# Fitting a minibinder to a Streptomyces kinase

The starting design is a 73-residue, three-helix minibinder that lays its first helix across a Streptomyces serine/threonine protein kinase, with the other two helices adding contacts alongside. All structures and outcomes here are computed, not measured.

Target sequence, possibly a single domain: MTTTRSGVRIDADSTTMNTAVPGPWALKRAVLHDELGGEPHFVRYAAADGTALRVICRAATDTGTALPANELATAFVRRATGQVLARPLRGPVVVLGAGRVGGLWRSGDLTDFHRALLYSLARERGCPGDWEVAL

Starting binder: MSVEEMFEEADELGSLVSENVVDPREYARIARRLVPLFDRMARAARRGDREEVERAYREFMRYARRALREALR

Here is the predicted structure of the unmutated complex.
Amino acid sequence: MTTTRSGVRIDADSTTMNTAVPGPWALKRAVLHDELGGEPHFVRYAAADGTALRVICRAATDTGTALPANELATAFVRRATGQVLARPLRGPVVVLGAGRVGGLWRSGDLTDFHRALLYSLARERGCPGDWEVAL
Amino acid sequence: MSVEEMFEEADELGSLVSENVVDPREYARIARRLVPLFDRMARAARRGDREEVERAYREFMRYARRALREALR
Repeated sequence: MTTTRSGVRIDADSTTMNTAVPGPWALKRAVLHDELGGEPHFVRYAAADGTALRVICRAATDTGTALPANELATAFVRRATGQVLARPLRGPVVVLGAGRVGGLWRSGDLTDFHRALLYSLARERGCPGDWEVAL
Repeated sequence: MSVEEMFEEADELGSLVSENVVDPREYARIARRLVPLFDRMARAARRGDREEVERAYREFMRYARRALREALR
């Protein structure tokens, strides 16, 4: 493993935590499985100006248990990309940056702009993340 | 090609698949095929069975390449 991508985990109770996601597939799957509490599901949202987010959530479980709506993550994606999300994001969510390289989508670090936006939204909701306070 | 290189190639292609397949049901279906193949590679590598590592690697790469082509279509 030679790379990681920095991002944020957003839990359904609107808490946030910095996270690092490995690049290699097998290690990435293992880390994300632990972070999300289940198999990761990878979604990309892109703004009209070409900026994009990689949004990683827990796949719907075989148990049939519905995960709670993640209001902060949903608001963040809507604000960051202008996308109309037909359904809210559910359960814990990891966000990274995304871009195109050679006609392929690749994950990247969450940008400082998107981090600041997420932090602002979390503050508006009264839920500052661990990047503000160590404890 | 070394065993290390085979694992590196499989990891890279698996990452591309995960990053370009948008439909969660489709990715789950693909992962159900790729995970056992990667596990075969790992088990074979632990017992020093290079031929089996290579056989599992070729299956992994063939399926992952097809999945990526479909995702980009």

The binder's first helix runs from the target's G23–P24 loop and helical W25 to a positively charged patch formed by K28, R54 and R106. Side chains from all three binder helices gather around W25. Each mutant is compared with the parent sequence, meaning the best design so far.

1. How does L34E compare with the parent sequence? L34, on the binder's second helix, packs against target W25. The mutant is predicted to perform far worse. Glutamate still reaches W25, but binder D11 loses a hydrogen bond to that residue's backbone. Burying a charge beside the tryptophan ring is probably costly.

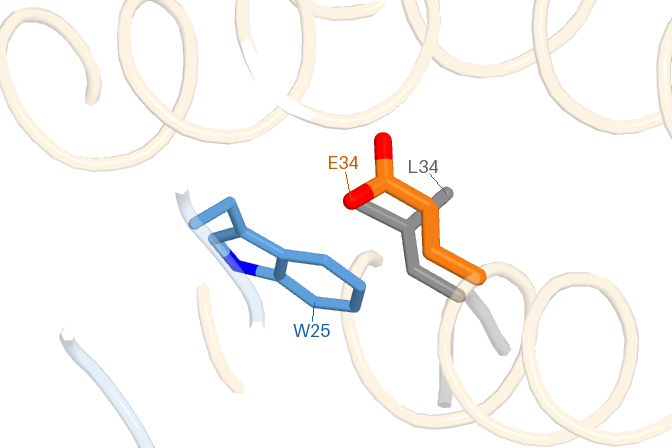
L34E beside target W25, with the old side chain in gray, the new one in orange and the target in blue. In every panel, a dashed line is a polar contact in that particular model; the text follows the consensus of the predictions, so the two can differ.

2. Does E12I impair binding? E12, on the first helix, forms a salt bridge with target R106. Yes, predicted binding suffers. Isoleucine makes no steady contact with the target, so the lost charge pair is the likely cause.

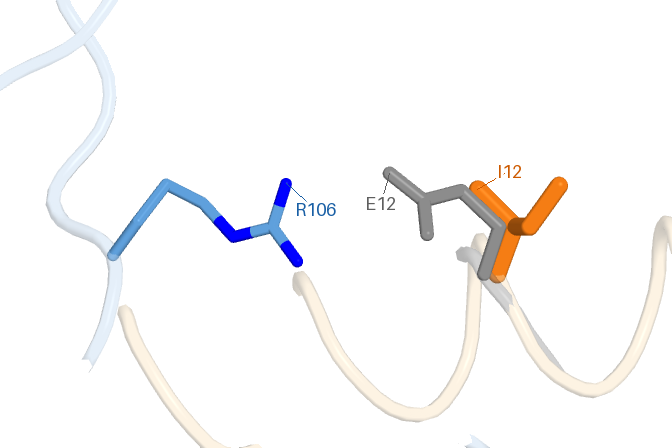
E12I and target R106.

3. Do S15F and E19S undermine the existing interface? On the first helix, S15 hydrogen-bonds to the target's G23 backbone and touches W25, while E19 pairs with K28 and R106 and hydrogen-bonds to R54 and S107. Yes, the prediction is much worse. No reliable pose emerges. Crowding at 15 or lost charge at 19 could be responsible.

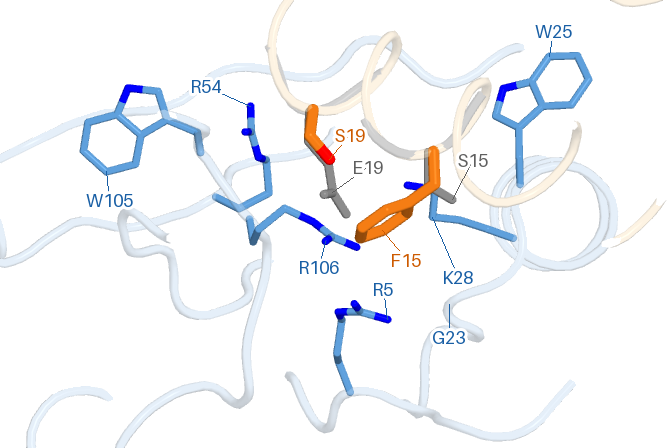
S15F and E19S laid onto the earlier design's pose, with target G23, W25, K28 and R106.

4. S15T with E19D: keep or toss? These are gentler changes to the same residues facing target G23 and K28. Toss, as modelled binding worsens. Threonine bonds to the G23 and W25 backbones, and aspartate keeps the K28 salt bridge but not the one to R106. Binder D11 also loses its backbone-to-backbone bond with W25. This mutant alone cannot separate the two substitutions.

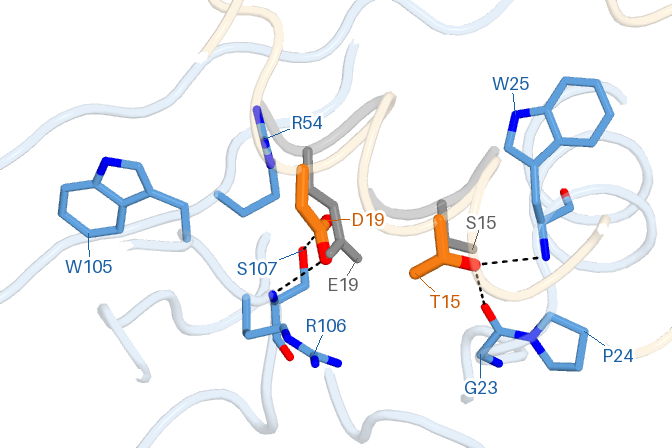
S15T and E19D with target G23, W25, R54, R106 and S107.

5. Does L16I strengthen the binder's hold? L16, on the first helix, rests against target L104 and R106. Yes, binding is predicted to strengthen. Isoleucine touches the same residues, and binder V35 loses contact with target R29, so the contacts offer no clear explanation. L16I joins the parent sequence.

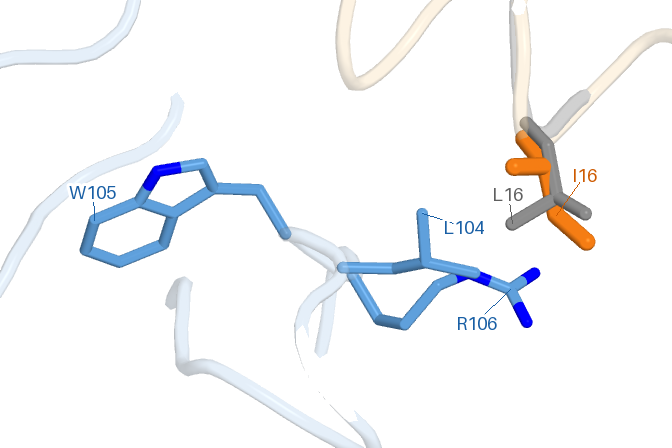
L16I with target L104, W105 and R106.

6. Does F38L leave binding unchanged? F38, on the second helix, packs against target W25 and A26. No, computed binding goes down. Leucine only grazes them, and binder D11 loses a hydrogen bond to the W25 backbone. The smaller side chain probably leaves a gap.

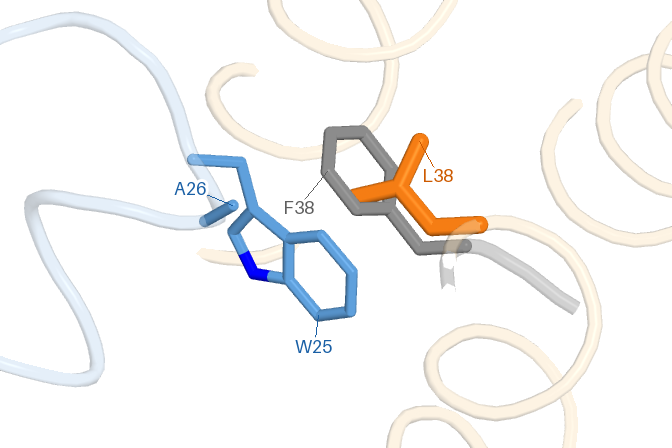
F38L with target W25 and A26.

7. How do S15T and L34H fare together? In the parent sequence, S15 bonds to the target's G23 and W25 backbones, and L34 lies against W25. They are expected to fall far short, and the model finds no dependable pose. A polar histidine may suit position 34 as poorly as glutamate, though threonine could share the blame.

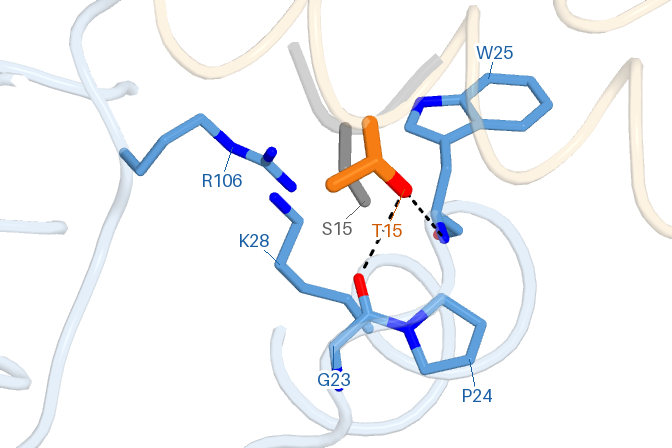
S15T with target G23, P24, W25 and K28.

8. Do S15A and E19R impair binding? S15 bonds to the target's backbone at G23 and W25, and E19 pairs with K28 and R106. Yes, predicted binding drops sharply. The placement becomes uncertain. Alanine has no hydroxyl to offer, and arginine brings positive charge to a positive patch, so either could hurt.

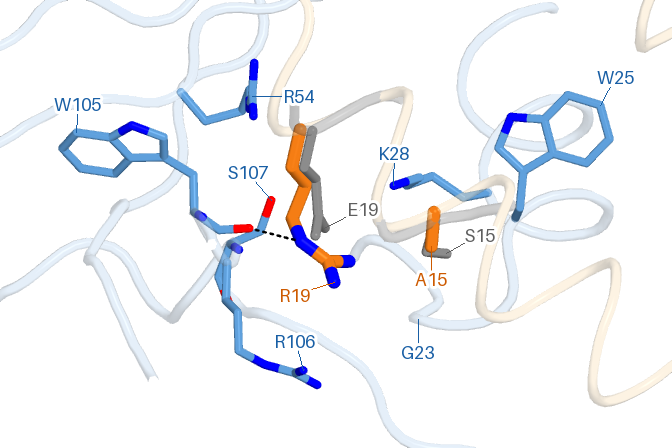
S15A and E19R with target G23, W25, K28, R54 and R106.

9. Does D11N undermine the parent sequence's fit? D11, on the first helix, touches target P24 and hydrogen-bonds to the W25 and A26 backbones. No, it is predicted to build on it. Asparagine makes the same contacts, perhaps with a smaller penalty for shedding water because it is neutral. D11N is carried forward.

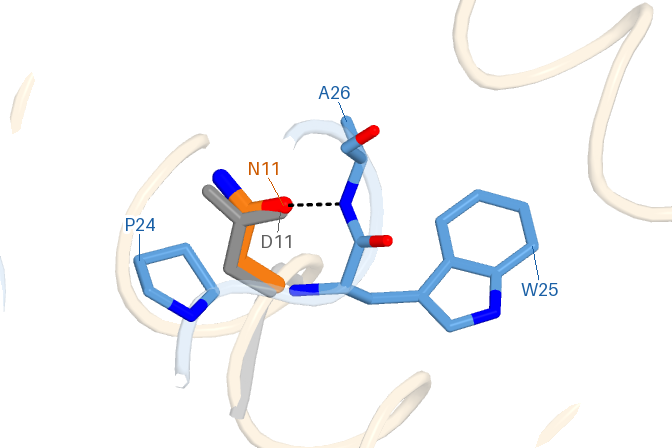
D11N with target P24, W25 and A26.

10. E19D by itself: keep or toss? E19 pairs with target K28 and R106 and hydrogen-bonds to R44, R54 and S107. Either, since modelled binding is about the same. Aspartate keeps both salt bridges and adds one to R54, suggesting that either acid fits. This casts suspicion on S15T in mutant 4, although the background has changed. E19 stays.

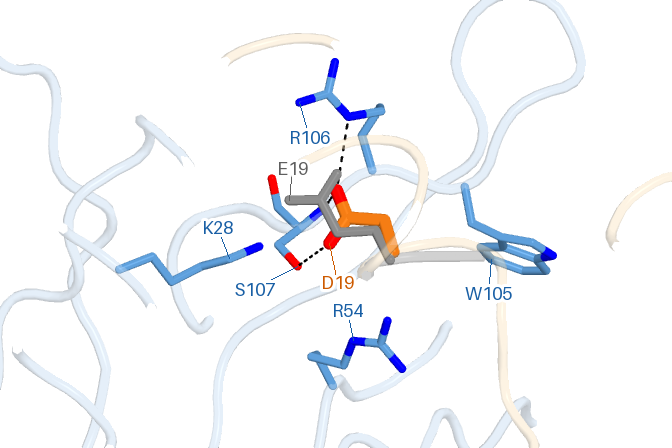
E19D with target K28, R54, R106 and S107.

11. Do S15N and V22D strengthen the hold? S15 bonds to the target's G23 and W25 backbones, while V22, in the loop after the first helix, only brushes F42 and R44. Yes, the predicted hold is stronger. N15 keeps the G23 bond, packs against W25 and hydrogen-bonds to K28, while D22 forms a salt bridge with R44. Binder S18 and E19 let go of K28, and S18 gains a bond to R54. Either substitution could account for the gain, and both enter the parent sequence.

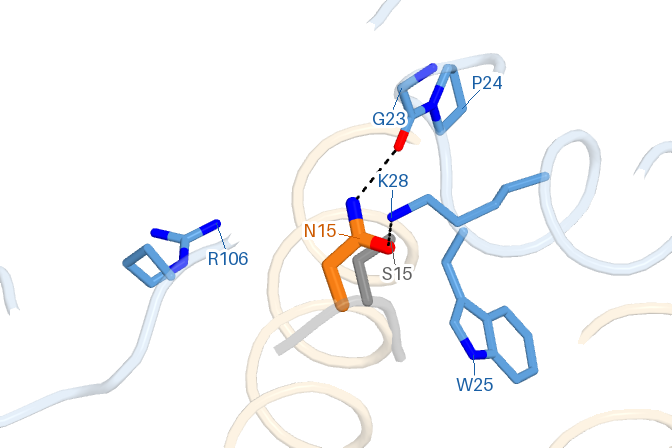
S15N with target G23, P24, W25 and K28.

12. Does A28G leave binding unchanged? The binder's A28, on the second helix, scarcely reaches target H41. Yes, the prediction is essentially level. Glycine makes no lasting contact, so the methyl group probably contributes little. A28 remains.

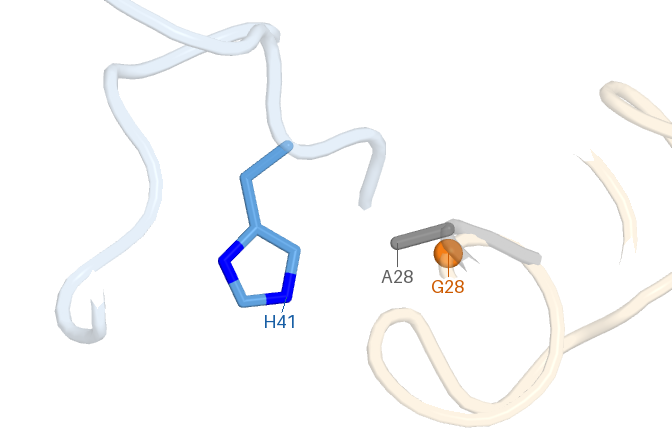
A28G and target H41.

13. How does Y27W measure up? Y27, on the second helix, hydrogen-bonds to target W25 and packs against F42. It probably underperforms the parent sequence. Tryptophan leans on W25 and H41 and bonds to the P40 backbone, while binder S18 loses its bonds to R54 and N11 stops packing against W25. The larger ring may nudge the first helix out of place.

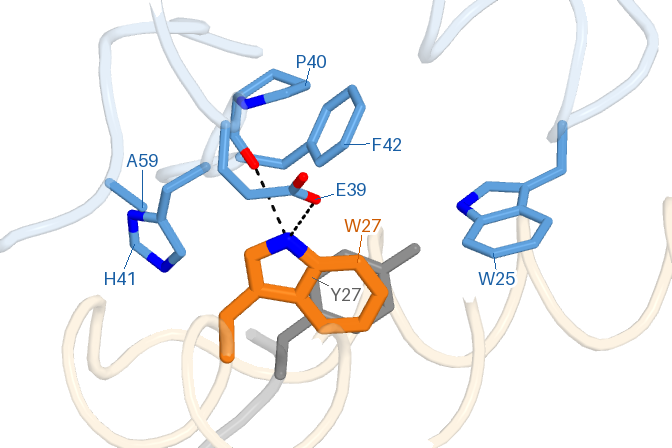
Y27W with target W25, P40, H41 and F42.

14. Do A28D and A31P impair binding? These second-helix alanines lightly touch target H41 and R29, respectively. No, computed binding is left roughly intact. Proline settles against R29, and aspartate skims H41, A59 and T61. The binder loses its P24 contact with H41, its V35 contact with R29 and the Y27 bond to W25, so this edge appears adaptable. Neither substitution is kept.

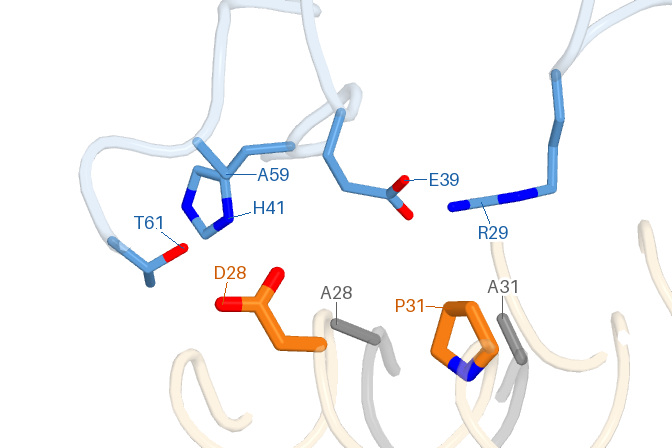
A28D and A31P with target R29, H41, A59 and T61.

15. Do G14A and F38L undermine the interface? G14, on the first helix, hardly touches target W25, while F38 packs against W25 and A26. No, the mutant is predicted to keep pace. A14 and L38 both pack against W25. The added methyl may fill space that phenylalanine vacates, though the background also differs from mutant 6. The parent sequence stands.

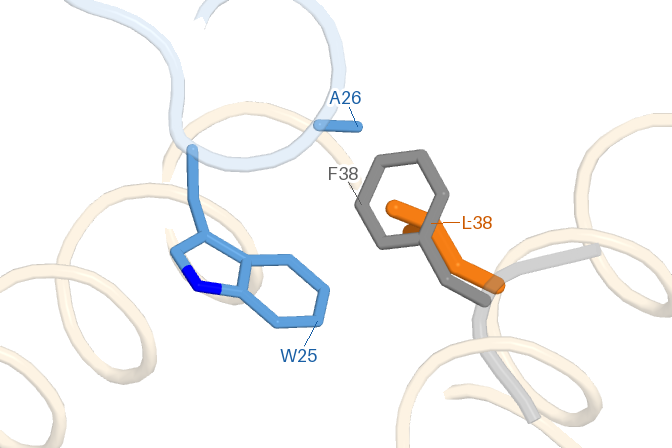
F38L with target W25 and A26.

16. N15V: keep or toss? N15 hydrogen-bonds to the target's G23 backbone and K28, and touches W25. Toss, because modelled binding is much worse. Valine packs against target P24 and W25 but makes neither hydrogen bond, and binder S18 loses its bonds to R54. Nonpolar contact seems a poor replacement here.

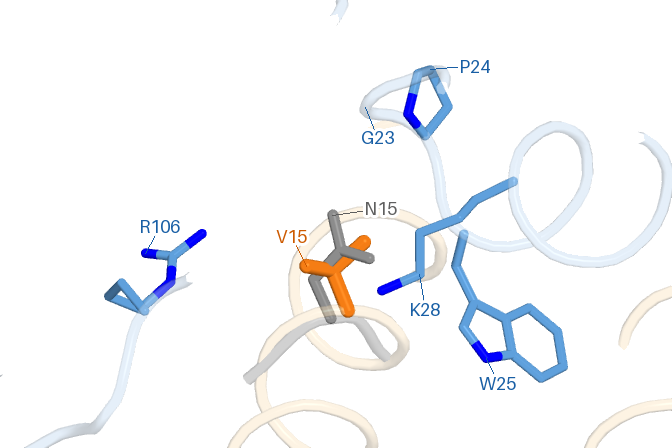
N15V with target G23, P24, W25 and K28.

17. Does N15L strengthen the hold? The asparagine it replaces links target G23, W25 and K28. No, predicted binding is far weaker. Leucine packs only against K28. Since it fares badly without valine's branching next to the backbone, the missing polar group is the likelier shared cause.

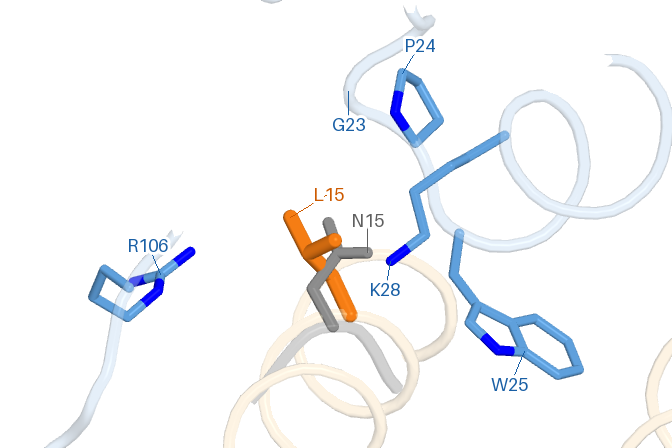
N15L with target G23, P24, W25 and K28.

The best design overall is mutant 11, which carries D11N, S15N, L16I and V22D. It is predicted to bind far better than the starting design, with a confidently modelled interface.

Final binder: MSVEEMFEEANELGNIVSENVDDPREYARIARRLVPLFDRMARAARRGDREEVERAYREFMRYARRALREALR

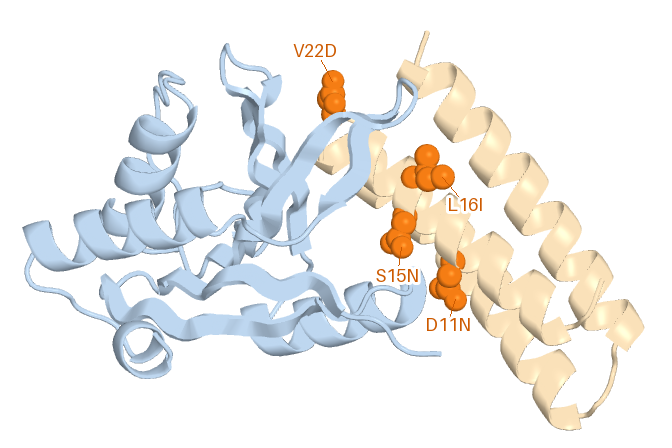
The final complex, with the target in pale blue, the binder in pale orange and the side chains that differ from the start as orange spheres.

Around target W25, the predictions favor a snug, largely nonpolar cradle of binder L34, V35, F38 and F60, with tyrosine preferred to tryptophan at 27. Along the first helix, they favor asparagine at 11 and a compact hydrogen-bonding residue at 15, where the best design also has asparagine, to meet the target backbone from G23 to A26. Isoleucine is preferred to leucine at 16, against target L104 and R106. The target's arginines are matched by binder acids: glutamate at 12 and either acid at 19 for R106, and aspartate at 22 for R44, though that last substitution is never tested alone. Binder positions 28 and 31 look tolerant.

The predictions argue against charge at 34, nonpolar side chains at 15, removing the acid at 12 and shrinking F38 on its own. Replacing the acid at 19 also looks risky, although that evidence comes only from double mutants.